Antibody substitutions against an MJ0042 family finger-like domain protein

The target, an MJ0042 family finger-like domain-containing protein from Actinomycetes: MDPTGDNPTRDPVAHGYQEAYQDGNALAGPLAEIFAVDVTAAVSRCAHCRSEGPVAGLRVYGRATALVARCPHCDGVVLRLVRAPDTAWLDMSGSLALAVPLGRA

The starting binder, an antibody Fv: VH: EVQLQESGPSLVKPSQTLSLTCSVTGDSITRNLWNWIRKFPGNKLEYMGYIDEYGDTFYNPSLESRISITRDTSKNQYYLQLNSVTTEDTATYFCARFDYRTLLLYWGQGTTLTVSS VL: QAVVTQESALTTSPGETVTLTCRSSTGAVTEENGANWVQEKPDHLFTGLIGGISNRMPGVPARFSGSLIGDKAALTITGAQTEDEAIYFCALRYDRVWVFGGGTKLTVL

Folding the sequences together gives this model.
Amino acid sequence: MDPTGDNPTRDPVAHGYQEAYQDGNALAGPLAEIFAVDVTAAVSRCAHCRSEGPVAGLRVYGRATALVARCPHCDGVVLRLVRAPDTAWLDMSGSLALAVPLGRA
Amino acid sequence: EVQLQESGPSLVKPSQTLSLTCSVTGDSITRNLWNWIRKFPGNKLEYMGYIDEYGDTFYNPSLESRISITRDTSKNQYYLQLNSVTTEDTATYFCARFDYRTLLLYWGQGTTLTVSS
Amino acid sequence: QAVVTQESALTTSPGETVTLTCRSSTGAVTEENGANWVQEKPDHLFTGLIGGISNRMPGVPARFSGSLIGDKAALTITGAQTEDEAIYFCALRYDRVWVFGGGTKLTVL
């Protein structure tokens, strides 16, 4: 397989040579289209196993239009973001709560 | 209580596709992770992959080119396909639920599948 | 790929306390490895015992407990019974892949 994951005849994001995950900072750009504050510093509580940690600590998989952030402890989906042309769908059912810093944070 | 039962042929010829069904009662396959694991002769276990509550899959990189896991939520069943089998794929195949809350694997009954000419 | 190592065999007697260990080649076992213990009895009867290092499956006798001891995951049977004779596998998770040890054959004499 292409060691760089770059293949001129294939979509480089779509094939199995892609790294396993990115940390939750990969969500910063996509989530900035939805929230006025930077939620990657927010603390999320996993609805599945109840562990807590920053959104930045989630394991993010997938492509630019479909991102899945998984809990590092149980691998359950905490956030799922799907972008359509006129709508972004943010599934937060895997998160019990987000503790979002307010103000100049 | 959740129950998982594997079914399918007990014999498959080399180069063919192995196909197994896991029938689930007592829980919905739209919750938690649904796994396939196999045990080779000699007590060697190999994790094969899962299908999650959204229907998204993850495969062990060792099997990535040959494995497919799918589901039918209306039947509460999920499936394993393994292509291009060899005698080295002879094993007992288990389906298993990974429970997100308890972090436990709930194992099926196991079904022995032999790959032989 | 990570290697998970267990004792190949242990012998104990009824009433004794025995501890099985589960070592990761990558370093100390962590919460993210989510140590799972499964018991195998004849005819591939797999019964989950412990997950998430220490969470006991409902219906599993209280004599079974899971913990971290030093760098390893451990399964302790406090007051072993003759029916505990079985093969015990541990599994550690690495980046969504479970890696199993070779199993410990526990003999109860």

The site centres on the target's loop from Pro72 to Val77, flanked by strands carrying Arg59, Tyr61, Arg70, Arg80 and Asp91. Binder residues are prefixed H: (heavy) or L: (light) and numbered sequentially along each chain; unprefixed residues are the target's. All structures and effects come from computation, not experiment. Each variant is compared with the parent sequence, the best so far, which changes only where stated.

Problem: In CDR-L3, L:Asp95 rests on Tyr21, and L:Arg96 on Tyr61 and Asp75. Do tyrosine in place of L:Asp95 and phenylalanine in place of L:Arg96 make a better binder?

Solution: No, a far poorer one is predicted, with no reliable pose. Two rings may crowd the site, and the positive charge beside Asp75 is gone.

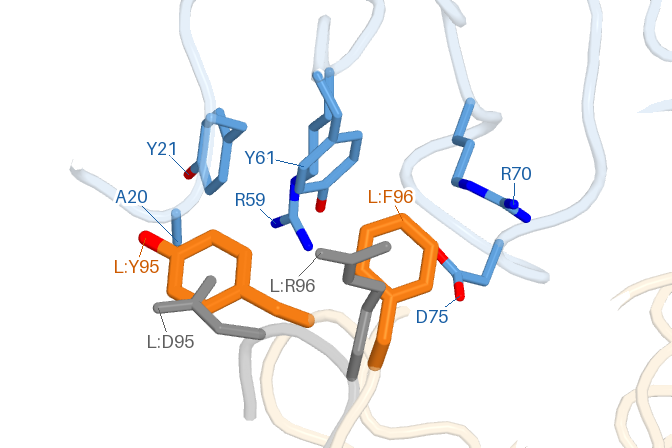
L:Tyr95 and L:Phe96 overlaid on the parent pose near Tyr21, Tyr61 and Asp75, with old side chains gray, new ones orange and target residues blue. These views use one predicted model apiece and draw its polar contacts as dashes; a bond that most other predictions lack is treated as absent in the text.

Problem: In CDR-H2, H:Tyr50 hydrogen-bonds to Asp75, while H:Gly55 has no steady contact. Are phenylalanine in place of H:Tyr50 and serine in place of H:Gly55 likely to harm binding?

Solution: No, they are predicted to help, and this becomes the parent sequence. H:Phe50 lies against Arg70, H:Ser55 grazes Pro12, and H:Tyr59 and H:Glu64 reach Gln18. Ring packing on arginine may outweigh the lost hydrogen bond.

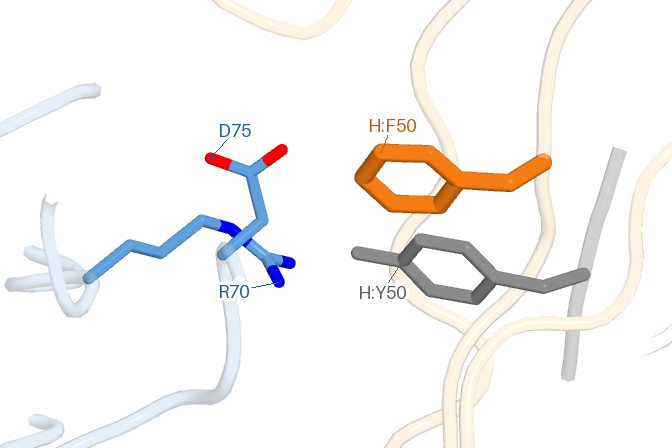
Phenylalanine replacing H:Tyr50, with Arg70 and Asp75.

Problem: H:Ser55 only brushes Pro12, while L:Arg96 now hydrogen-bonds to Tyr61. Do glycine in place of H:Ser55 and lysine in place of L:Arg96 enhance binding?

Solution: No, predicted binding falls sharply, and the placement becomes uncertain. Glycine was tolerated at the start, so suspicion falls on lysine, which keeps arginine's charge but lacks its flat, hydrogen-bonding tip.

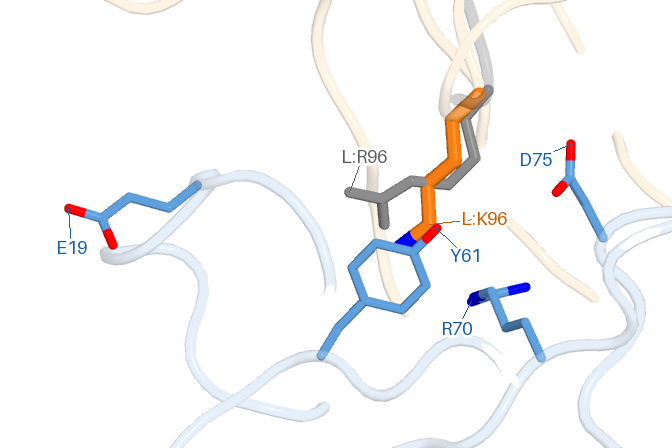
L:Lys96 overlaid on the parent pose near Tyr61 and Asp75.

Problem: H:Tyr100 in CDR-H3 covers His48, Cys74 and Gly76; L:Arg96 touches Tyr61 and Asp75. Is the version with asparagine in place of H:Tyr100 and glycine in place of L:Arg96 a better binder?

Solution: No, it is predicted to be much poorer and finds no convincing fit. Shrinking both side chains probably strips packing from around the central loop.

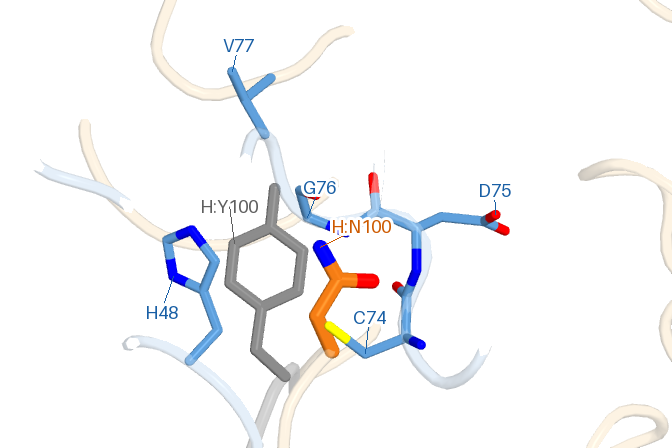
H:Asn100 overlaid on the parent pose near His48, Cys74 and Gly76.

Problem: Are aspartate in place of H:Ser55, by Pro12, and glutamine in place of L:Arg96, by Tyr61 and Asp75, likely to be harmful?

Solution: Yes, likely very harmful, and no dependable complex emerges. Glutamine can hydrogen-bond but is shorter and uncharged; the aspartate may also contribute.

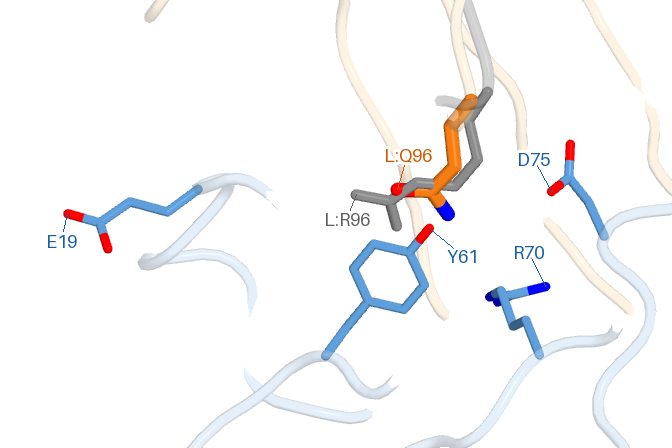
L:Gln96 overlaid on the parent pose near Tyr61 and Asp75.

Problem: L:Arg93 binds the Pro72 and His73 backbone and pairs with Asp75; L:Asp95 touches Tyr21 and hydrogen-bonds to Tyr61. Do lysine in place of L:Arg93 and valine in place of L:Asp95 enhance binding?

Solution: Yes, predicted binding improves, giving a new parent sequence. In a shifted pose, L:Lys93 keeps the Asp75 salt bridge, though near Arg59, and L:Val95 contacts Glu19, Tyr21 and Arg59. L:Arg96 pairs with Glu19, while the Gln18 contacts disappear. Removing an acid near Glu19 may help, but neither substitution is tested alone.

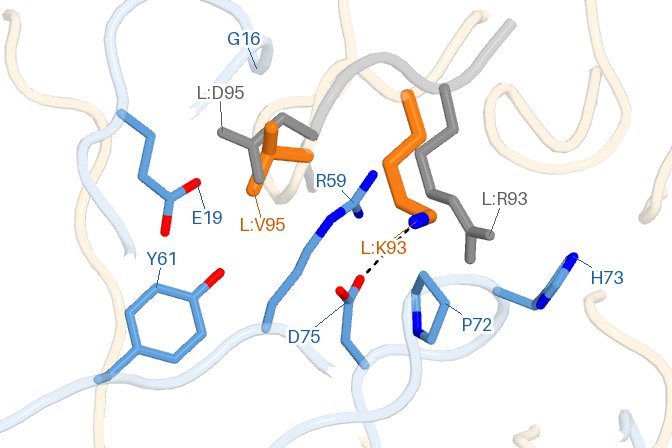
L:Lys93 and L:Val95, with Glu19, Arg59 and Asp75.

Problem: H:Phe50 lies on Arg70, and L:Val97 on Tyr17. Do glutamate in place of H:Phe50 and leucine in place of L:Val97 make a better binder?

Solution: No, the prediction is poorer. H:Glu50 sits near Asp75 and probably repels it, L:Leu97 has no steady contact, and H:Asp56 loses its salt bridge with Arg80.

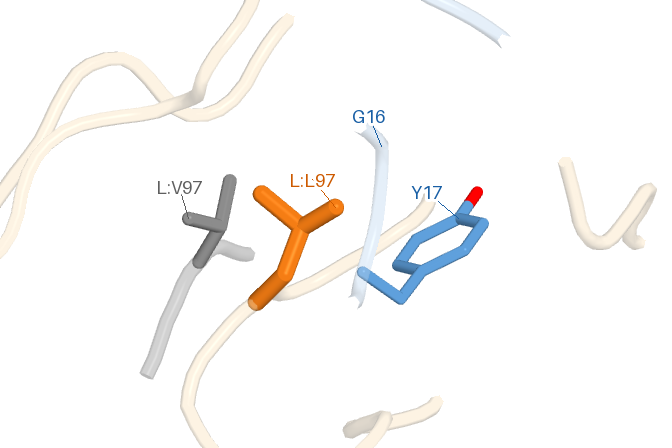
Leucine replacing L:Val97, with Gly16 and Tyr17.

Problem: H:Tyr54 lies across Val77 and Arg80 and hydrogen-bonds to Asp91; L:Tyr94 touches Tyr17. Are arginine in place of H:Tyr54 and glycine in place of L:Tyr94 likely to be harmful?

Solution: Yes, severe harm is predicted, with no settled binding mode. Arginine may be repelled by Arg80 where the ring fitted, and glycine may loosen CDR-L3.

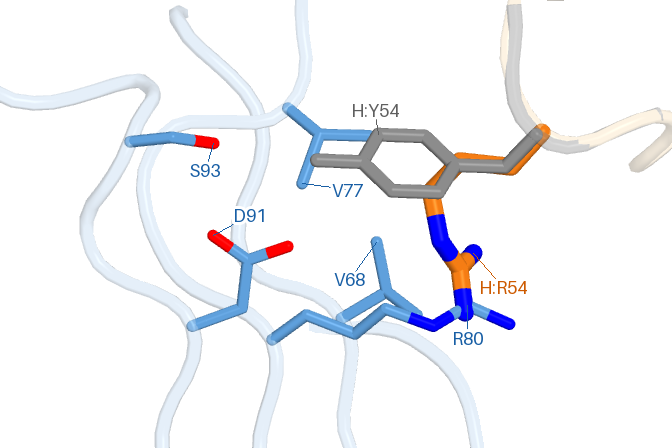
H:Arg54 overlaid on the parent pose near Val77, Arg80 and Asp91.

Problem: H:Phe58 contacts Glu19, and L:Tyr94 contacts Tyr17. Do tyrosine in place of H:Phe58 and tryptophan in place of L:Tyr94 enhance binding?

Solution: No, predicted binding declines. H:Tyr58 still meets Glu19, but L:Trp94 finds no lasting partner and L:Lys93 no longer lies against Asp75. The larger ring may disturb its neighbours.

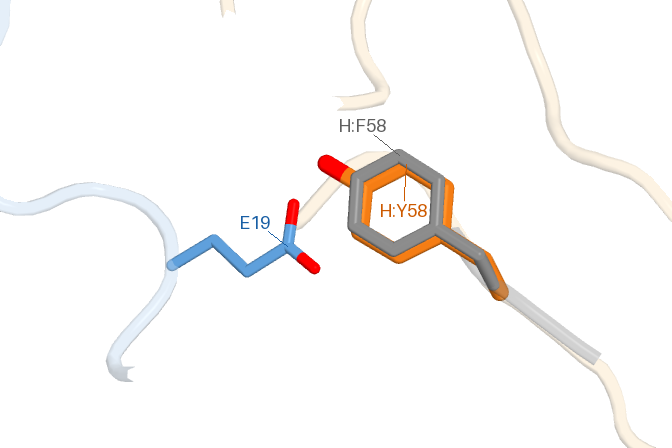
Tyrosine replacing H:Phe58, with Glu19.

Problem: H:Phe58 rests on Glu19, and L:Lys93 pairs with Asp75. Is the binder better with valine in place of H:Phe58 and glutamine in place of L:Lys93?

Solution: No, it is predicted to be far poorer, without a trustworthy pose. Glutamine cannot form the salt bridge and valine has less reach; either could matter.

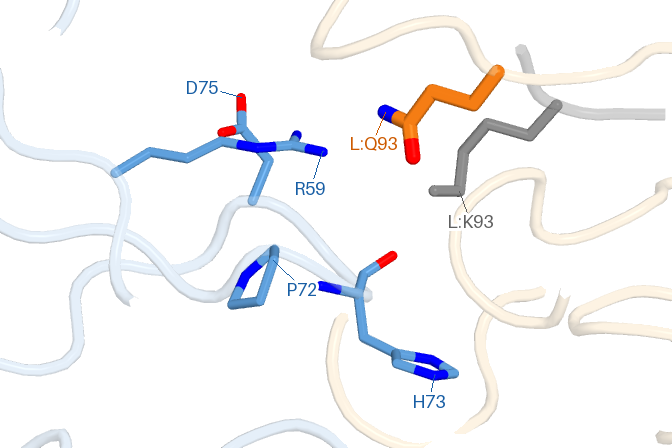
Glutamine replacing L:Lys93, with Arg59, His73 and Asp75.

Problem: L:Glu32 in CDR-L1 pairs with Arg59, and L:Arg96 with Glu19. Is tyrosine in place of both L:Glu32 and L:Arg96 likely to be harmful?

Solution: Yes, likely very harmful, and the model cannot place the antibody with confidence. Trading two salt bridges for bulky neutral rings is a plausible cause.

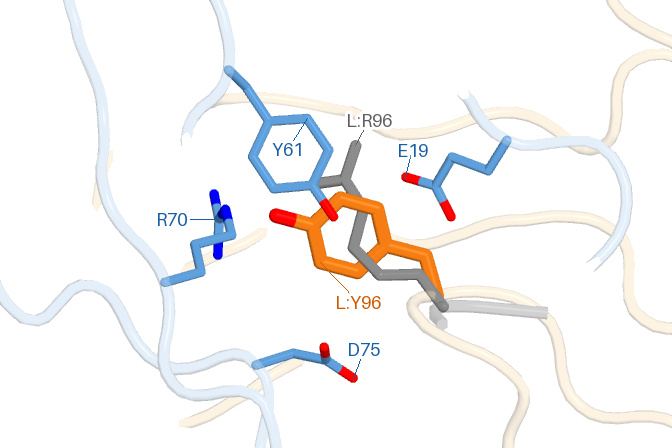
L:Tyr96 overlaid on the parent pose near Glu19, Tyr61 and Asp75.

Problem: L:Val95 touches Glu19, Tyr21 and Arg59; L:Val97 touches Tyr17. Do aspartate in place of L:Val95 and glutamine in place of L:Val97 enhance binding?

Solution: No, predicted binding is about the same, so the parent sequence stays. The pose shifts: L:Asp95 regains its Tyr61 hydrogen bond, L:Gln97 loses Tyr17, and heavy-chain contacts with Gly16 to Gln18 appear as those with Glu19 fade. Gains and losses seem to balance, so valine is apparently not essential at either position.

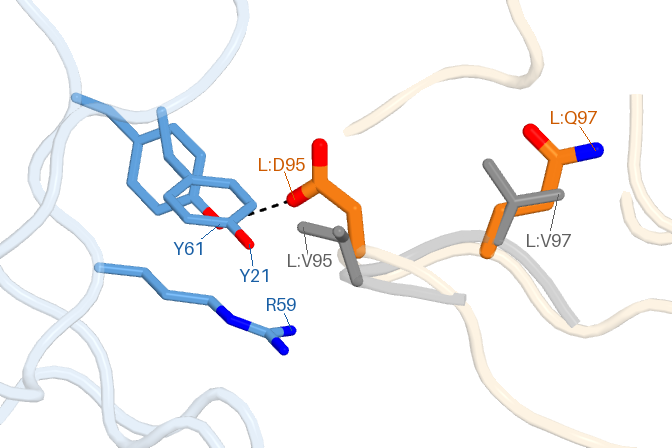
L:Asp95 and L:Gln97 near Tyr21, Arg59 and Tyr61, with the parent overlaid on the new pose.

Problem: H:Phe50 lies on Arg70, and H:Phe98 on Cys74. Do leucine in place of H:Phe50 and isoleucine in place of H:Phe98 make a better binder?

Solution: No, a much poorer one is predicted, and its position is unresolved. Both remain hydrophobic, suggesting that ring size or flatness matters in at least one place.

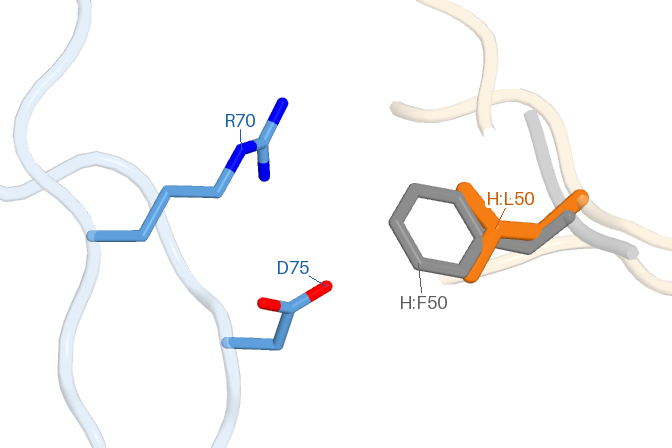
Leucine replacing H:Phe50, with Arg70 and Asp75.

Problem: Are leucine in place of L:Val95, which meets Glu19, Tyr21 and Arg59, and isoleucine in place of L:Val97, which meets Tyr17, likely to be harmful?

Solution: Yes, likely harmful. Both larger side chains keep the same partners, so the contacts do not explain the decline.

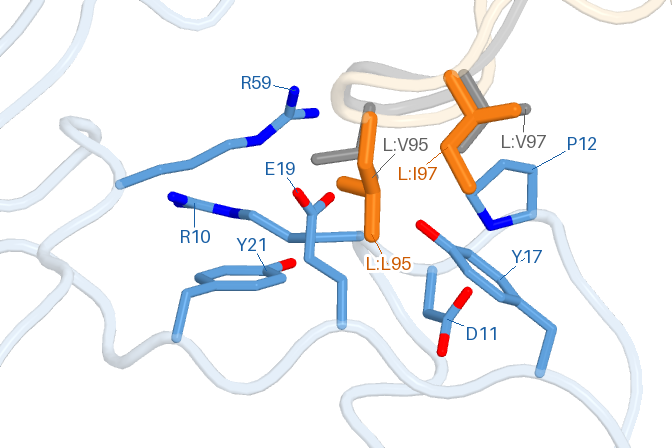
L:Leu95 and L:Ile97, with Tyr17, Glu19, Tyr21 and Arg59.

Problem: H:Asp56 forms salt bridges with Arg70 and Arg80, and L:Tyr94 touches Tyr17. Do tyrosine in place of H:Asp56 and valine in place of L:Tyr94 enhance binding?

Solution: Yes, predicted binding improves, and this becomes the parent sequence. The pose shifts, releasing Glu19. H:Tyr56 fits against Asp11, Val68 and Arg80 and hydrogen-bonds to Asp11 and Arg80, while L:Val94 has no steady contact. Packing plus hydrogen bonding may outweigh the salt bridges, though valine could help indirectly.

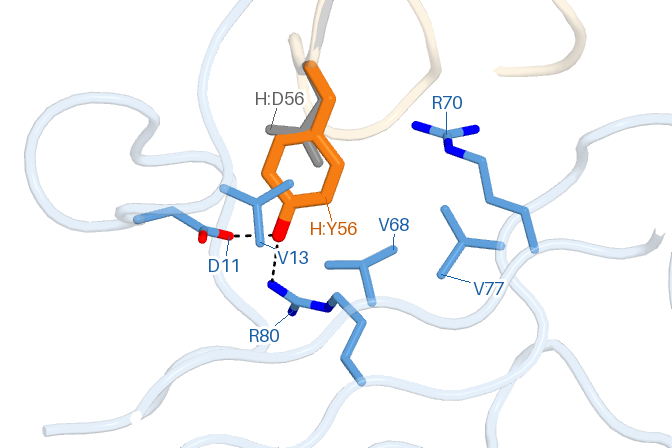
H:Tyr56 near Asp11, Val68 and Arg80, with the parent overlaid on the new pose.

Problem: H:Phe50 lies on Arg70; L:Glu32 pairs with Arg59 and touches Pro72 and His73. Is the binder better with aspartate in place of H:Phe50 and glutamine in place of L:Glu32?

Solution: No, it is predicted to be poorer. H:Asp50 makes no lasting contact, L:Gln32 keeps only Pro72, and L:Arg96 lets go of Tyr61. Losing both ring packing and a salt bridge probably costs it.

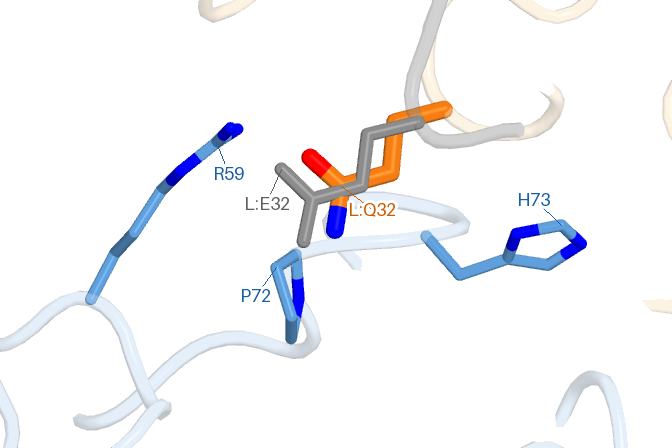
Glutamine replacing L:Glu32, with Arg59, Pro72 and His73.

Problem: H:Leu103 touches Cys74, and L:Arg96 hydrogen-bonds to Tyr61 and the Tyr17 backbone. Are valine in place of H:Leu103 and proline in place of L:Arg96 likely to be harmful?

Solution: Yes, a large loss is predicted, with no credible arrangement of the complex. Proline cannot donate those hydrogen bonds and may bend the loop, while valine may fall short of Cys74.

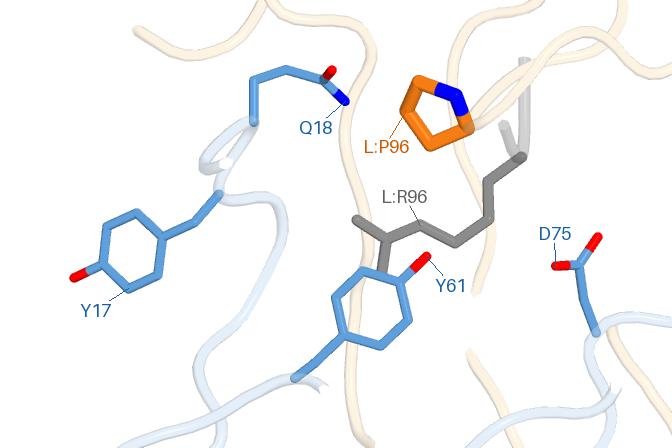
L:Pro96 overlaid on the parent pose near Tyr17, Tyr61 and Asp75.

Problem: H:Tyr54 covers Val77 and Arg80 and hydrogen-bonds to Asp91 and Ser93; H:Tyr59 skims Gln18. Do asparagine in place of H:Tyr54 and phenylalanine in place of H:Tyr59 enhance binding?

Solution: No, predicted binding drops steeply. H:Asn54 only grazes Val77 and Arg80, H:Phe59 stays peripheral, and H:Tyr56 loses its Asp11 and Val68 packing. The ring of H:Tyr54 may both anchor CDR-H2 and support its neighbour.

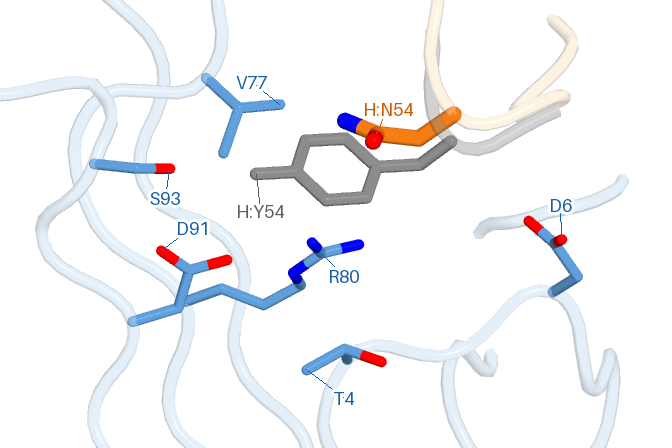
Asparagine replacing H:Tyr54, with Val77, Arg80, Asp91 and Ser93.

The best design overall carries H:Phe50, H:Ser55, H:Tyr56, L:Lys93, L:Val94 and L:Val95. It is predicted to bind far better than the start, with moderate confidence in its interface.

Its sequence: VH: EVQLQESGPSLVKPSQTLSLTCSVTGDSITRNLWNWIRKFPGNKLEYMGFIDEYSYTFYNPSLESRISITRDTSKNQYYLQLNSVTTEDTATYFCARFDYRTLLLYWGQGTTLTVSS VL: QAVVTQESALTTSPGETVTLTCRSSTGAVTEENGANWVQEKPDHLFTGLIGGISNRMPGVPARFSGSLIGDKAALTITGAQTEDEAIYFCALKVVRVWVFGGGTKLTVL

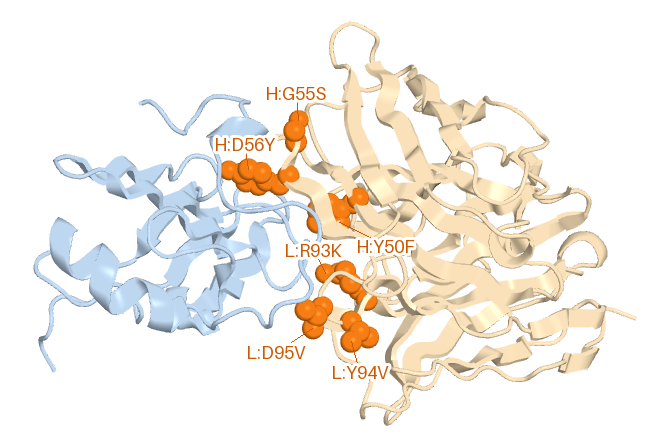
The final complex, target pale blue and binder pale orange, with side chains that differ from the start as orange spheres.

With substitutions always paired, individual preferences are inferences. The predictions favor aromatic rings against the target's arginines: H:Phe50 on Arg70, and H:Tyr54 and H:Tyr56 on Arg80, where the tyrosines also hydrogen-bond to Asp91 and Asp11. They favor keeping Cys74 covered by H:Phe98, H:Tyr100 and H:Leu103, with H:Asp52 opposite Arg70, L:Glu32 opposite Arg59, and a positive residue at L:93 for Asp75. Arginine at L:96, against Tyr61 and Asp75, looks especially important, since every variant replacing it fares far worse.

They disfavor acids at H:50, removing the interface rings at H:50, H:54, H:98 or H:100, neutralizing L:32 or L:93, and adding hydrophobic bulk at L:94, L:95 or L:97.